A proline in a loop between helices lay at the centre of this nanobody's site on Cmr5, a CRISPR type III-B/RAMP module-associated protein from Cyanophyceae. All structures and binding outcomes here were computed, not measured.

Target sequence: MTVQVFDPRALAEPVYDTLSKLRQEYDKALANNIINKEQRDSHLKEQKNQAVELYTYLATWGLMRLKAEELALNKKNLNSNSSIKERVETSQYGKLEVVREFFECLKKLIPDSENKLELRNLSKMDVDEYLGIMGLGLAIAQEFSFWATAIYYDIKGDE

Starting nanobody: EVQLVESGGGLVRAGGSLRLSCAASLRVFTSGFYIVGWFRQDPGKEREFVAAIALISGITSYPDSVKGRFTISKDNARNAVYLQMNNLKPEDTAVYYCAVSRSTKVKAEYFEYWGQGTQVTVSS

This is the structural model for those sequences.
């Protein structure tokens, strides 16, 4: 394997960008009166809570459990094309968004990663490859947890 | 103004080695692209994925047909990506292209900028 020196600072901007854009969509919806402040704040609280706990979740349960959680959270098959109102009215959708963005960030670090990160393929993966991907995932999750406090500064989390 | 220029192609006997280079005209490694790939093409056929490297992590991917024989690498100081091809076979004969993508998929349709190609010919 040819190894480039991995600079962990290279993860900071993609993660900051991801969380900023994720939040911004709902801030705009509030400004345009599509949702009210209580709906926006509740939804952003879900996003914040998931982002700050992501490292601990991953370190404790691993990628397979997190991928299974992604599937479990997607009870209504919503996505970014679903209406903002439907998204804020669906319990725990804010958490699902953060988990999805985590996997999108992870995909960007691994060529041809789309199928590798599906649950059935994670379960069959060579152990050395799985552990390497886990290491990348932990690095990303640490950035999510770090940037969440800055991006959601005005949103009260669960503590 | 992303430009990619391949070099290092040529004629080699079966079992031999070649090293291809892909020179980027700008700092392509800082322009939002996620992967650099090598593809090859026979006349009248679609481009075939040969190797990819993720620019942030350095992780590589190869199809089974070249795994263990070909190695992709990058050199940030020279703004270059290389393809080391060992134990070459006549079926490796093709025009080789480097390309860059803002996608993580390795199908040719997801690559935005392409070099002009370099011919590799492997004689038996």
């Amino acid at each position: 394997m040819t190894v480039q020196v991995f600079d962990p600072r290279a993860l900071a901007e993609p993660v900051y960008d991801t969380l900023s854009k994720l939040r911004q969509e709902y801030d705009k919806a509030l400004a345009n009166n599509i949702i009210n402040k209580e709906q926006r704040d509740s939804h952003l609280k879900e996003q914040k809570n998931q982002a700050v706990e992501l490292y601990t979740y991953l370190a404790t349960w691993g990628l397979m459990r997190l991928k299974a959680e992604e599937l479990a959270l997607n009870k209504k098959n919503l996505n970014s094309n679903s209406s903002i109102k439907e998204r804020v009215e669906t319990s725990q959708y804010g958490k699902l968004e953060v988990v999805r963005e985590f996997f999108e960030c992870l995909k960007k670090l691994i060529p041809d990663s789309e199928n590798k990160l599906e649950l059935r393929n994670l379960s069959k993966m060579d152990v050395d490859e799985y552990l390497g991907i886990m290491g990348l995932g932990l690095a990303i999750a640490q950035e999510f947890s770090f940037w969440a406090t800055a991006i959601y500064y005005d949103i009260k989390g669960d503590e | 103004e992303v430009q990619l220029v391949e070099s290092g192609g040529g004629l080699v006997r079966a079992g031999g080695s070649l090293r291809l280079s892909c020179a980027a005209s700008l700092r392509v490694f800082t322009s939002g692209f996620y992967i650099v790939g090598w593809f090859r093409q026979d006349p009248g056929k679609e481009r075939e994925f040969v190797a990819a490297i993720a620019l942030i992590s350095g992780i590589t991917s190869y199809p089974d047909s070249v795994k263990g024989r070909f190695t992709i690498s990058k050199d940030n100081a020279r703004n270059a990506v290389y393809l080391q091809m060992n134990n070459l076979k006549p079926e490796d004969t093709a025009v080789y292209y480097c390309a860059v993508s803002r996608s993580t998929k390795v199908k040719a349709e997801y690559f935005e900028y392409w070099g002009q190609g370099t011919q590799v010919t492997v004689s038996s």

Numbering is sequential along each chain and follows no antibody scheme. At the start, that proline, target Pro111, was surrounded by binder Ile35 in CDR1 and Ala54, Ile59 and Ser61 in CDR2, while CDR3 lay against target Lys107, Lys108 and Asp112.

## A54D+V106Y

Binder Ala54 rested on target Leu109 and Pro111, and binder Val106 on target Asp112. With aspartate and tyrosine in their places, the variant ranked worse than the start. It had no reliable pose. A buried charge or an oversized ring could have been responsible.

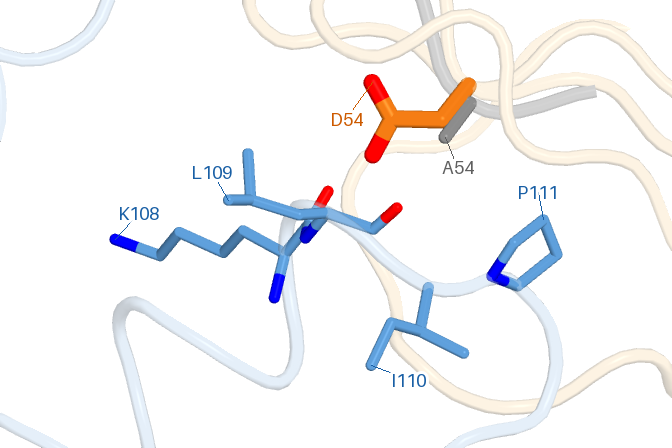
A54D overlaid on the earlier pose beside target Lys108 to Pro111, with the old side chain gray, the new one orange and target residues blue. Throughout, dashed lines are the polar contacts of just the one model drawn; the discussion ignores those that don't recur across predictions.

## V106A

Alanine replaced binder Val106, which touched target Asp112. Predicted affinity was lower than for the start. No dependable pose emerged, but valine's methyl groups may have supplied useful packing against the loop.

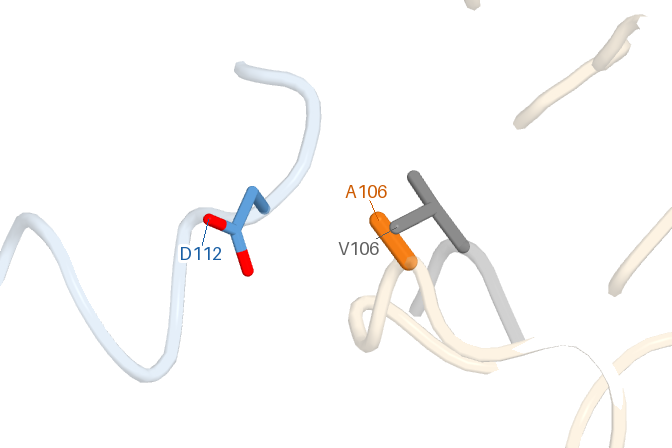
V106A beside target Asp112.

## A54L

Binder Ala54, against target Leu109 and Pro111, became leucine. The modelled interaction got weaker, and the nanobody could not be placed with confidence. Leucine kept the position nonpolar, so lack of room was the likelier cause, which would also fit the aspartate variant.

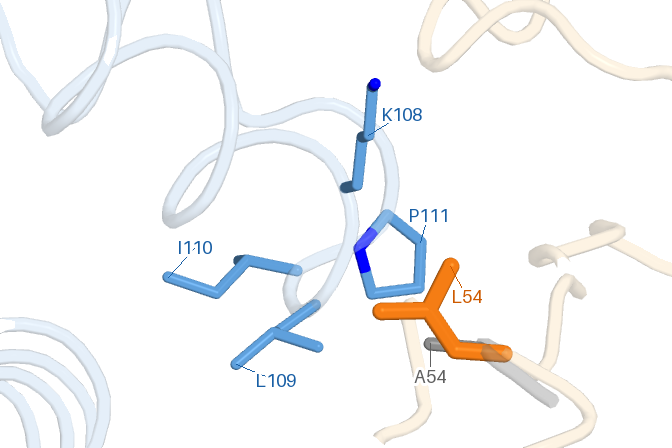
A54L overlaid on the earlier pose, with target Lys108 to Pro111.

## I56V

Valine shortened binder Ile56, a CDR2 residue lying on target Leu109, by one carbon. This variant was predicted to bind more weakly than the start. Its placement was uncertain, so reduced hydrophobic contact was only a possible explanation.

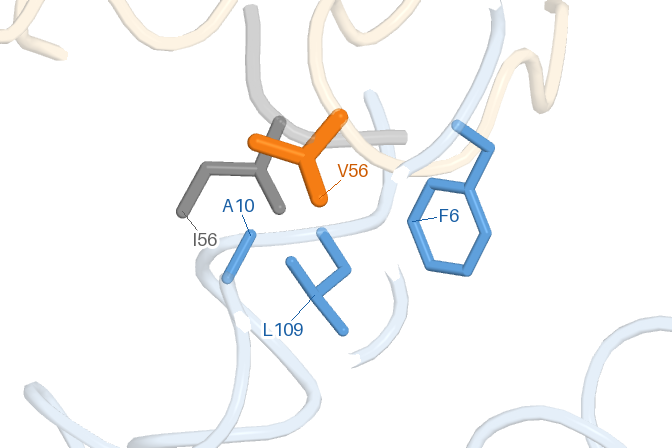
I56V near target Phe6, Ala10 and Leu109.

## S61I

Binder Ser61, which bordered target Pro111, was changed to isoleucine. The substitution was computed to be unfavorable. No convincing complex formed, perhaps because a branched side chain crowded the loop.

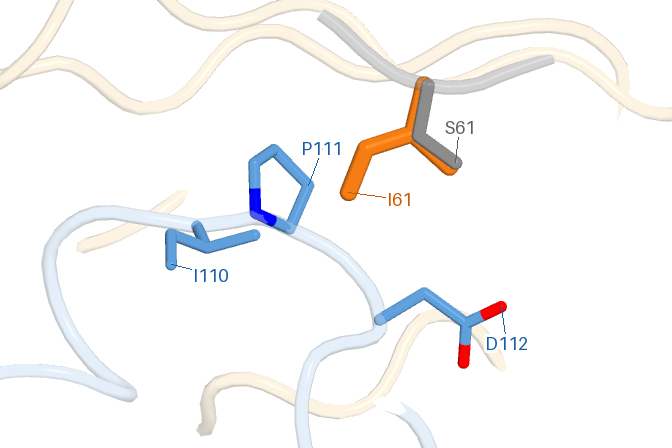
S61I overlaid on the earlier pose, with target Ile110, Pro111 and Asp112.

## I59L+T104L

Leucine replaced both binder Ile59, which touched target Pro111 and Leu136, and binder Thr104 in CDR3, which met target Lys107 and Lys108 and shared a backbone hydrogen bond with Asp112. The pair ranked worse, leaving the start as the running best. The pose was unreliable, and neither substitution could be singled out.

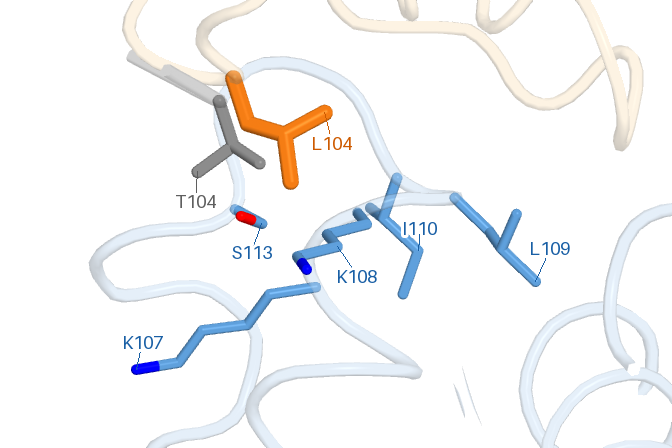
T104L among target Lys107 to Ile110 and Ser113.

## S31G+I59F

Binder Ser31 in CDR1, which had no steady target contact, became glycine, and Ile59, on target Pro111 and Leu136, became phenylalanine. Predicted affinity was far higher, and both substitutions were carried forward.

Phe59 kept the old contacts and also reached target Ile110, Glu129, Gly132 and Ile133. Binder Ser57 gained packing with target Leu136, and binder Ser61 a hydrogen bond to target Lys116. The flat ring probably filled a largely nonpolar space between the loop and the neighbouring helix. Gly31 made no steady contact either, but could have helped by altering the shape of CDR1.

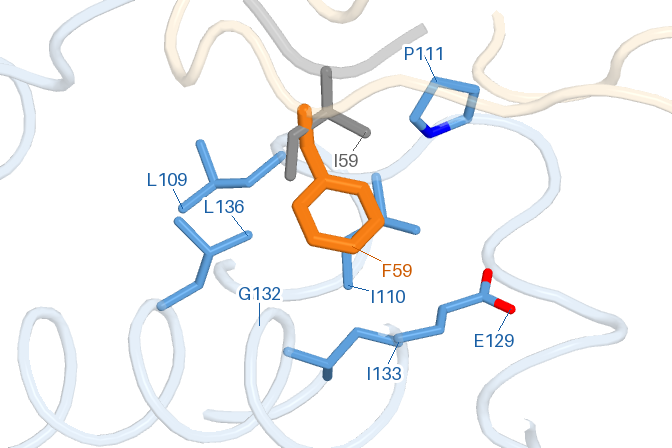
I59F between target Leu109 to Pro111 and Glu129, Gly132, Ile133 and Leu136.

## I56V+F59V

Valines replaced binder Ile56, on target Leu109, and binder Phe59, which spanned loop and helix. The modelled interaction was weaker than in the running best. Val56 touched target Phe6 and Leu109, whereas Val59 retained only Ile110 and Pro111. Losing the helix was a plausible cause, although I56V alone had also been unfavorable.

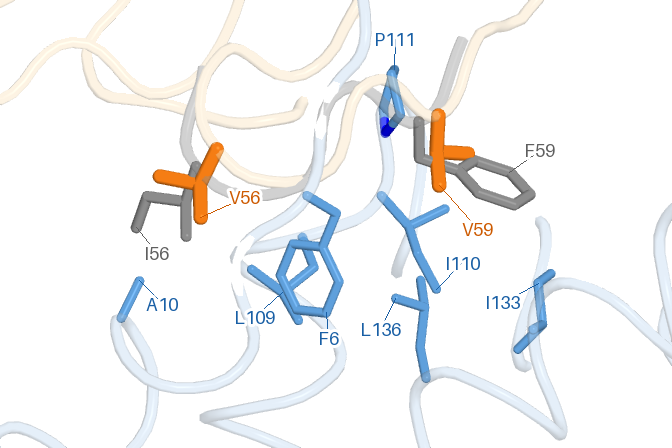
F59V and I56V with target Phe6, Leu109, Ile110, Pro111, Ile133 and Leu136.

## T104Y

In the running best, binder Thr104 hydrogen-bonded to target Ser113 and, backbone to backbone, to Asp112. With tyrosine there, the variant ranked far worse. It gave no trustworthy pose, suggesting that a ring could not fit where the two backbones came so close.

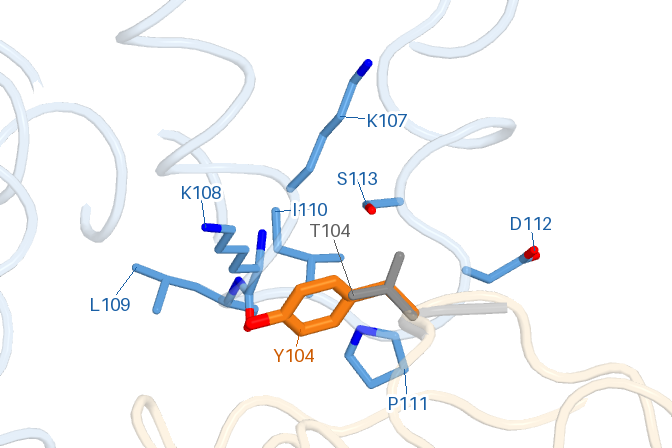
T104Y overlaid on the earlier pose, along target Lys107 to Ser113.

## F59I+T104K

Binder Phe59, between the target's loop and helix, reverted to isoleucine, while Thr104, bonded to target Asp112 and Ser113, became lysine. Binding was predicted to be far weaker, with no settled pose. Loss of the ring and a long cationic side chain near target Lys107 and Lys108 may both have contributed.

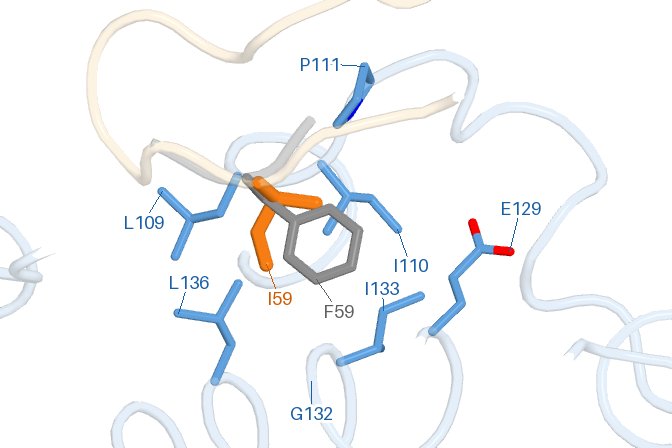
F59I with target Leu109 to Pro111, Glu129, Gly132, Ile133 and Leu136.

## S57D+G58V

Binder Ser57 sat against target Phe6, Leu109 and Leu136 and hydrogen-bonded to the Leu109 backbone, while binder Gly58 grazed target Gln4. Changing them to aspartate and valine was computed to be strongly unfavorable. The binding geometry was unresolved. Charged aspartate cannot donate a hydrogen bond as serine's hydroxyl does, and valine might have strained the CDR2 turn.

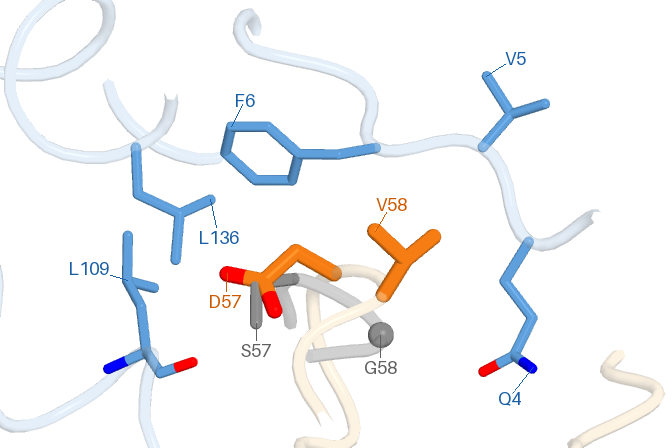
S57D and G58V overlaid on the earlier pose, near target Gln4 to Phe6, Leu109 and Leu136.

## Y34L

Leucine replaced binder Tyr34, a CDR1 residue leaning on target Lys108. The variant was predicted to bind more tightly and became the running best. Leu34 still touched Lys108, and binder Thr104 gained contact with target Ile110. Leucine may have suited the lysine's hydrocarbon stem and let CDR3 settle closer, though the contacts changed too little to establish this.

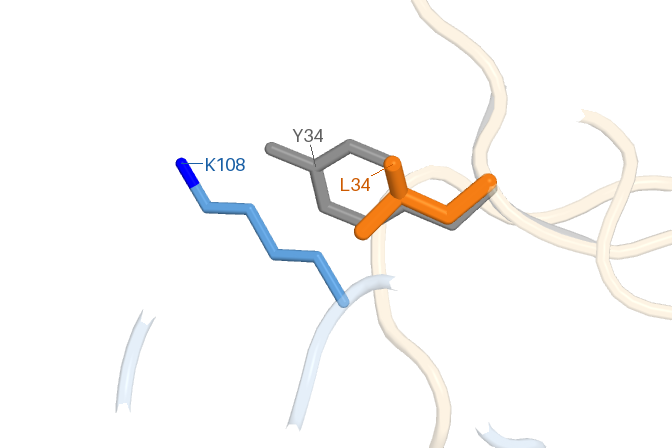
Y34L beside target Lys108.

## L34T+S57M

Binder Leu34, on target Lys108, became threonine, and Ser57, tucked against target Phe6, Leu109 and Leu136, became methionine. The modelled interaction got much weaker. No pose was well supported. Methionine lacks the hydroxyl that probably bonded to the Leu109 backbone, and threonine offers less nonpolar surface than leucine, so either could have mattered.

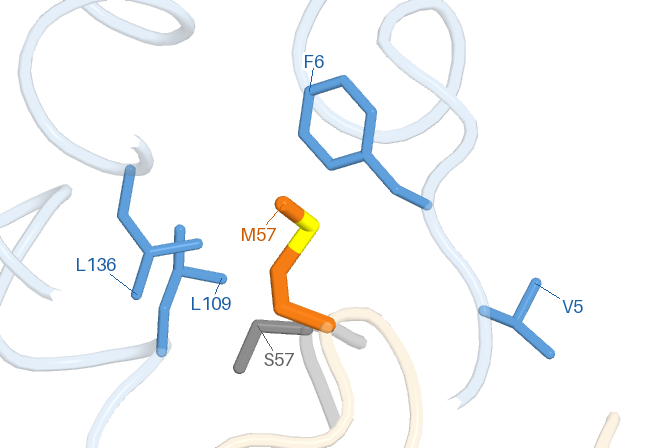
S57M with target Val5, Phe6, Leu109 and Leu136.

## A52M+F59Y

Methionine replaced binder Ala52, a CDR2 neighbour of target Pro111, and tyrosine replaced binder Phe59, which reached from that proline to the helix. Predicted affinity was far lower, and the placement was doubtful. Methionine may have crowded the proline, or the added hydroxyl may have lacked room against the helix.

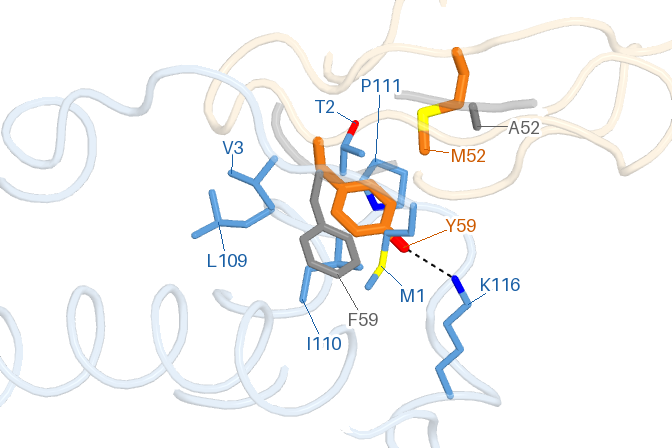
F59Y and A52M with target Met1 to Val3, Leu109 to Pro111 and Lys116.

## T104S

Binder Thr104 now touched target Lys108 and Ile110 and hydrogen-bonded to Ser113 and the backbones of Lys107 and Asp112. Serine in its place ranked about the same, and threonine was retained. Ser104 kept only the Asp112 and Ser113 bonds, while binder Lys105 gained a salt bridge to target Glu114. A small hydroxyl residue apparently sufficed, with the salt bridge perhaps offsetting the lost contacts.

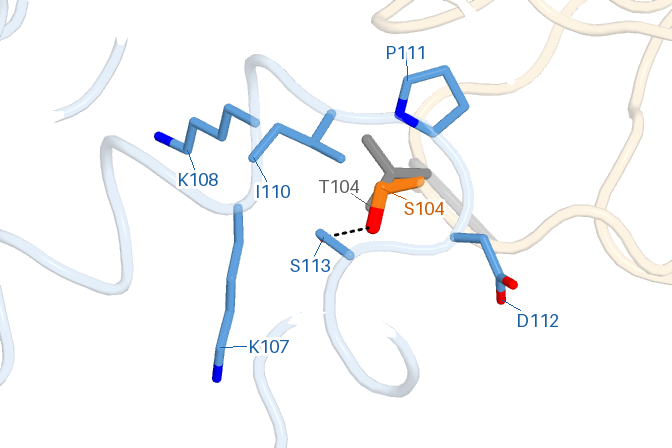
T104S with target Lys107, Lys108 and Ile110 to Ser113.

## I35F

Binder Ile35, on target Pro111, was exchanged for phenylalanine. Predicted affinity was essentially unchanged, so the running best stood. The ring added contacts with target Lys108 and Ile110. Binder Thr104 gained packing on target Lys107 but lost Ile110 and its bonds to Asp112 and Ser113, so gains and losses may have cancelled.

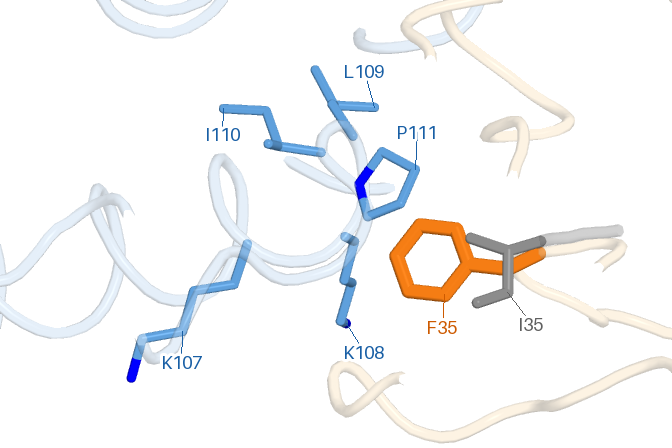
I35F along target Lys107 to Pro111.

## T104W

Tryptophan replaced binder Thr104, with its hydrogen bonds to target Lys107, Asp112 and Ser113. The variant ranked far worse. It could not be positioned reliably, and as with tyrosine, bulk probably kept the backbones apart.

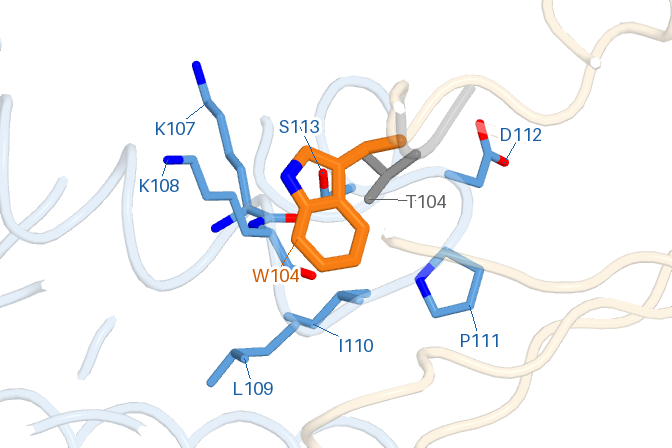
T104W overlaid on the earlier pose, along target Lys107 to Ser113.

## The final design

The overall best carried S31G+Y34L+I59F and ranked far better than the start, with moderate confidence in its predicted interface.

Final sequence: EVQLVESGGGLVRAGGSLRLSCAASLRVFTGGFLIVGWFRQDPGKEREFVAAIALISGFTSYPDSVKGRFTISKDNARNAVYLQMNNLKPEDTAVYYCAVSRSTKVKAEYFEYWGQGTQVTVSS

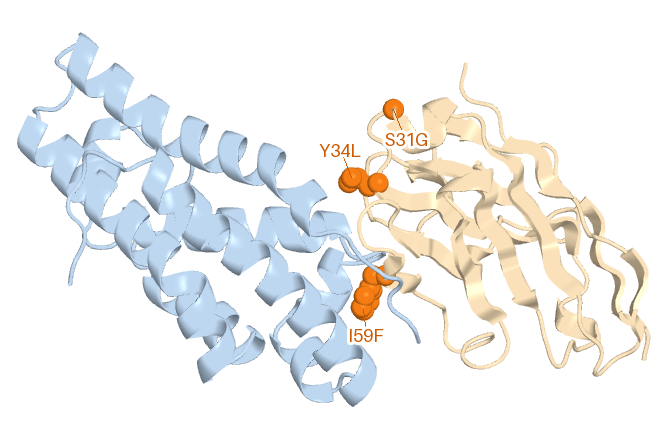
The final complex, with the target pale blue, the binder pale orange and side chains that differ from the start as orange spheres.

## What this target wants

The predictions favored a close, mostly nonpolar fit around target Leu109 to Pro111, extended to the Gly132 to Leu136 stretch of helix by phenylalanine at binder position 59, which was always accompanied by Gly31. On the binder, they also favored small residues at 52, 54 and 61 around the proline, isoleucine at 56, valine at 106, and leucine at 34 against target Lys108. Position 35 accepted isoleucine or phenylalanine. Small hydroxyl residues suited the places nearest the target backbone: serine at 57, and threonine or serine at 104.

The clearest things to avoid were large aromatics at 104, added bulk at 54 or 61, and shorter side chains at 56 or 106. Variants with charge at 54, 57 or 104, or with a replacement for Phe59, also ranked worse, although each carried a second substitution.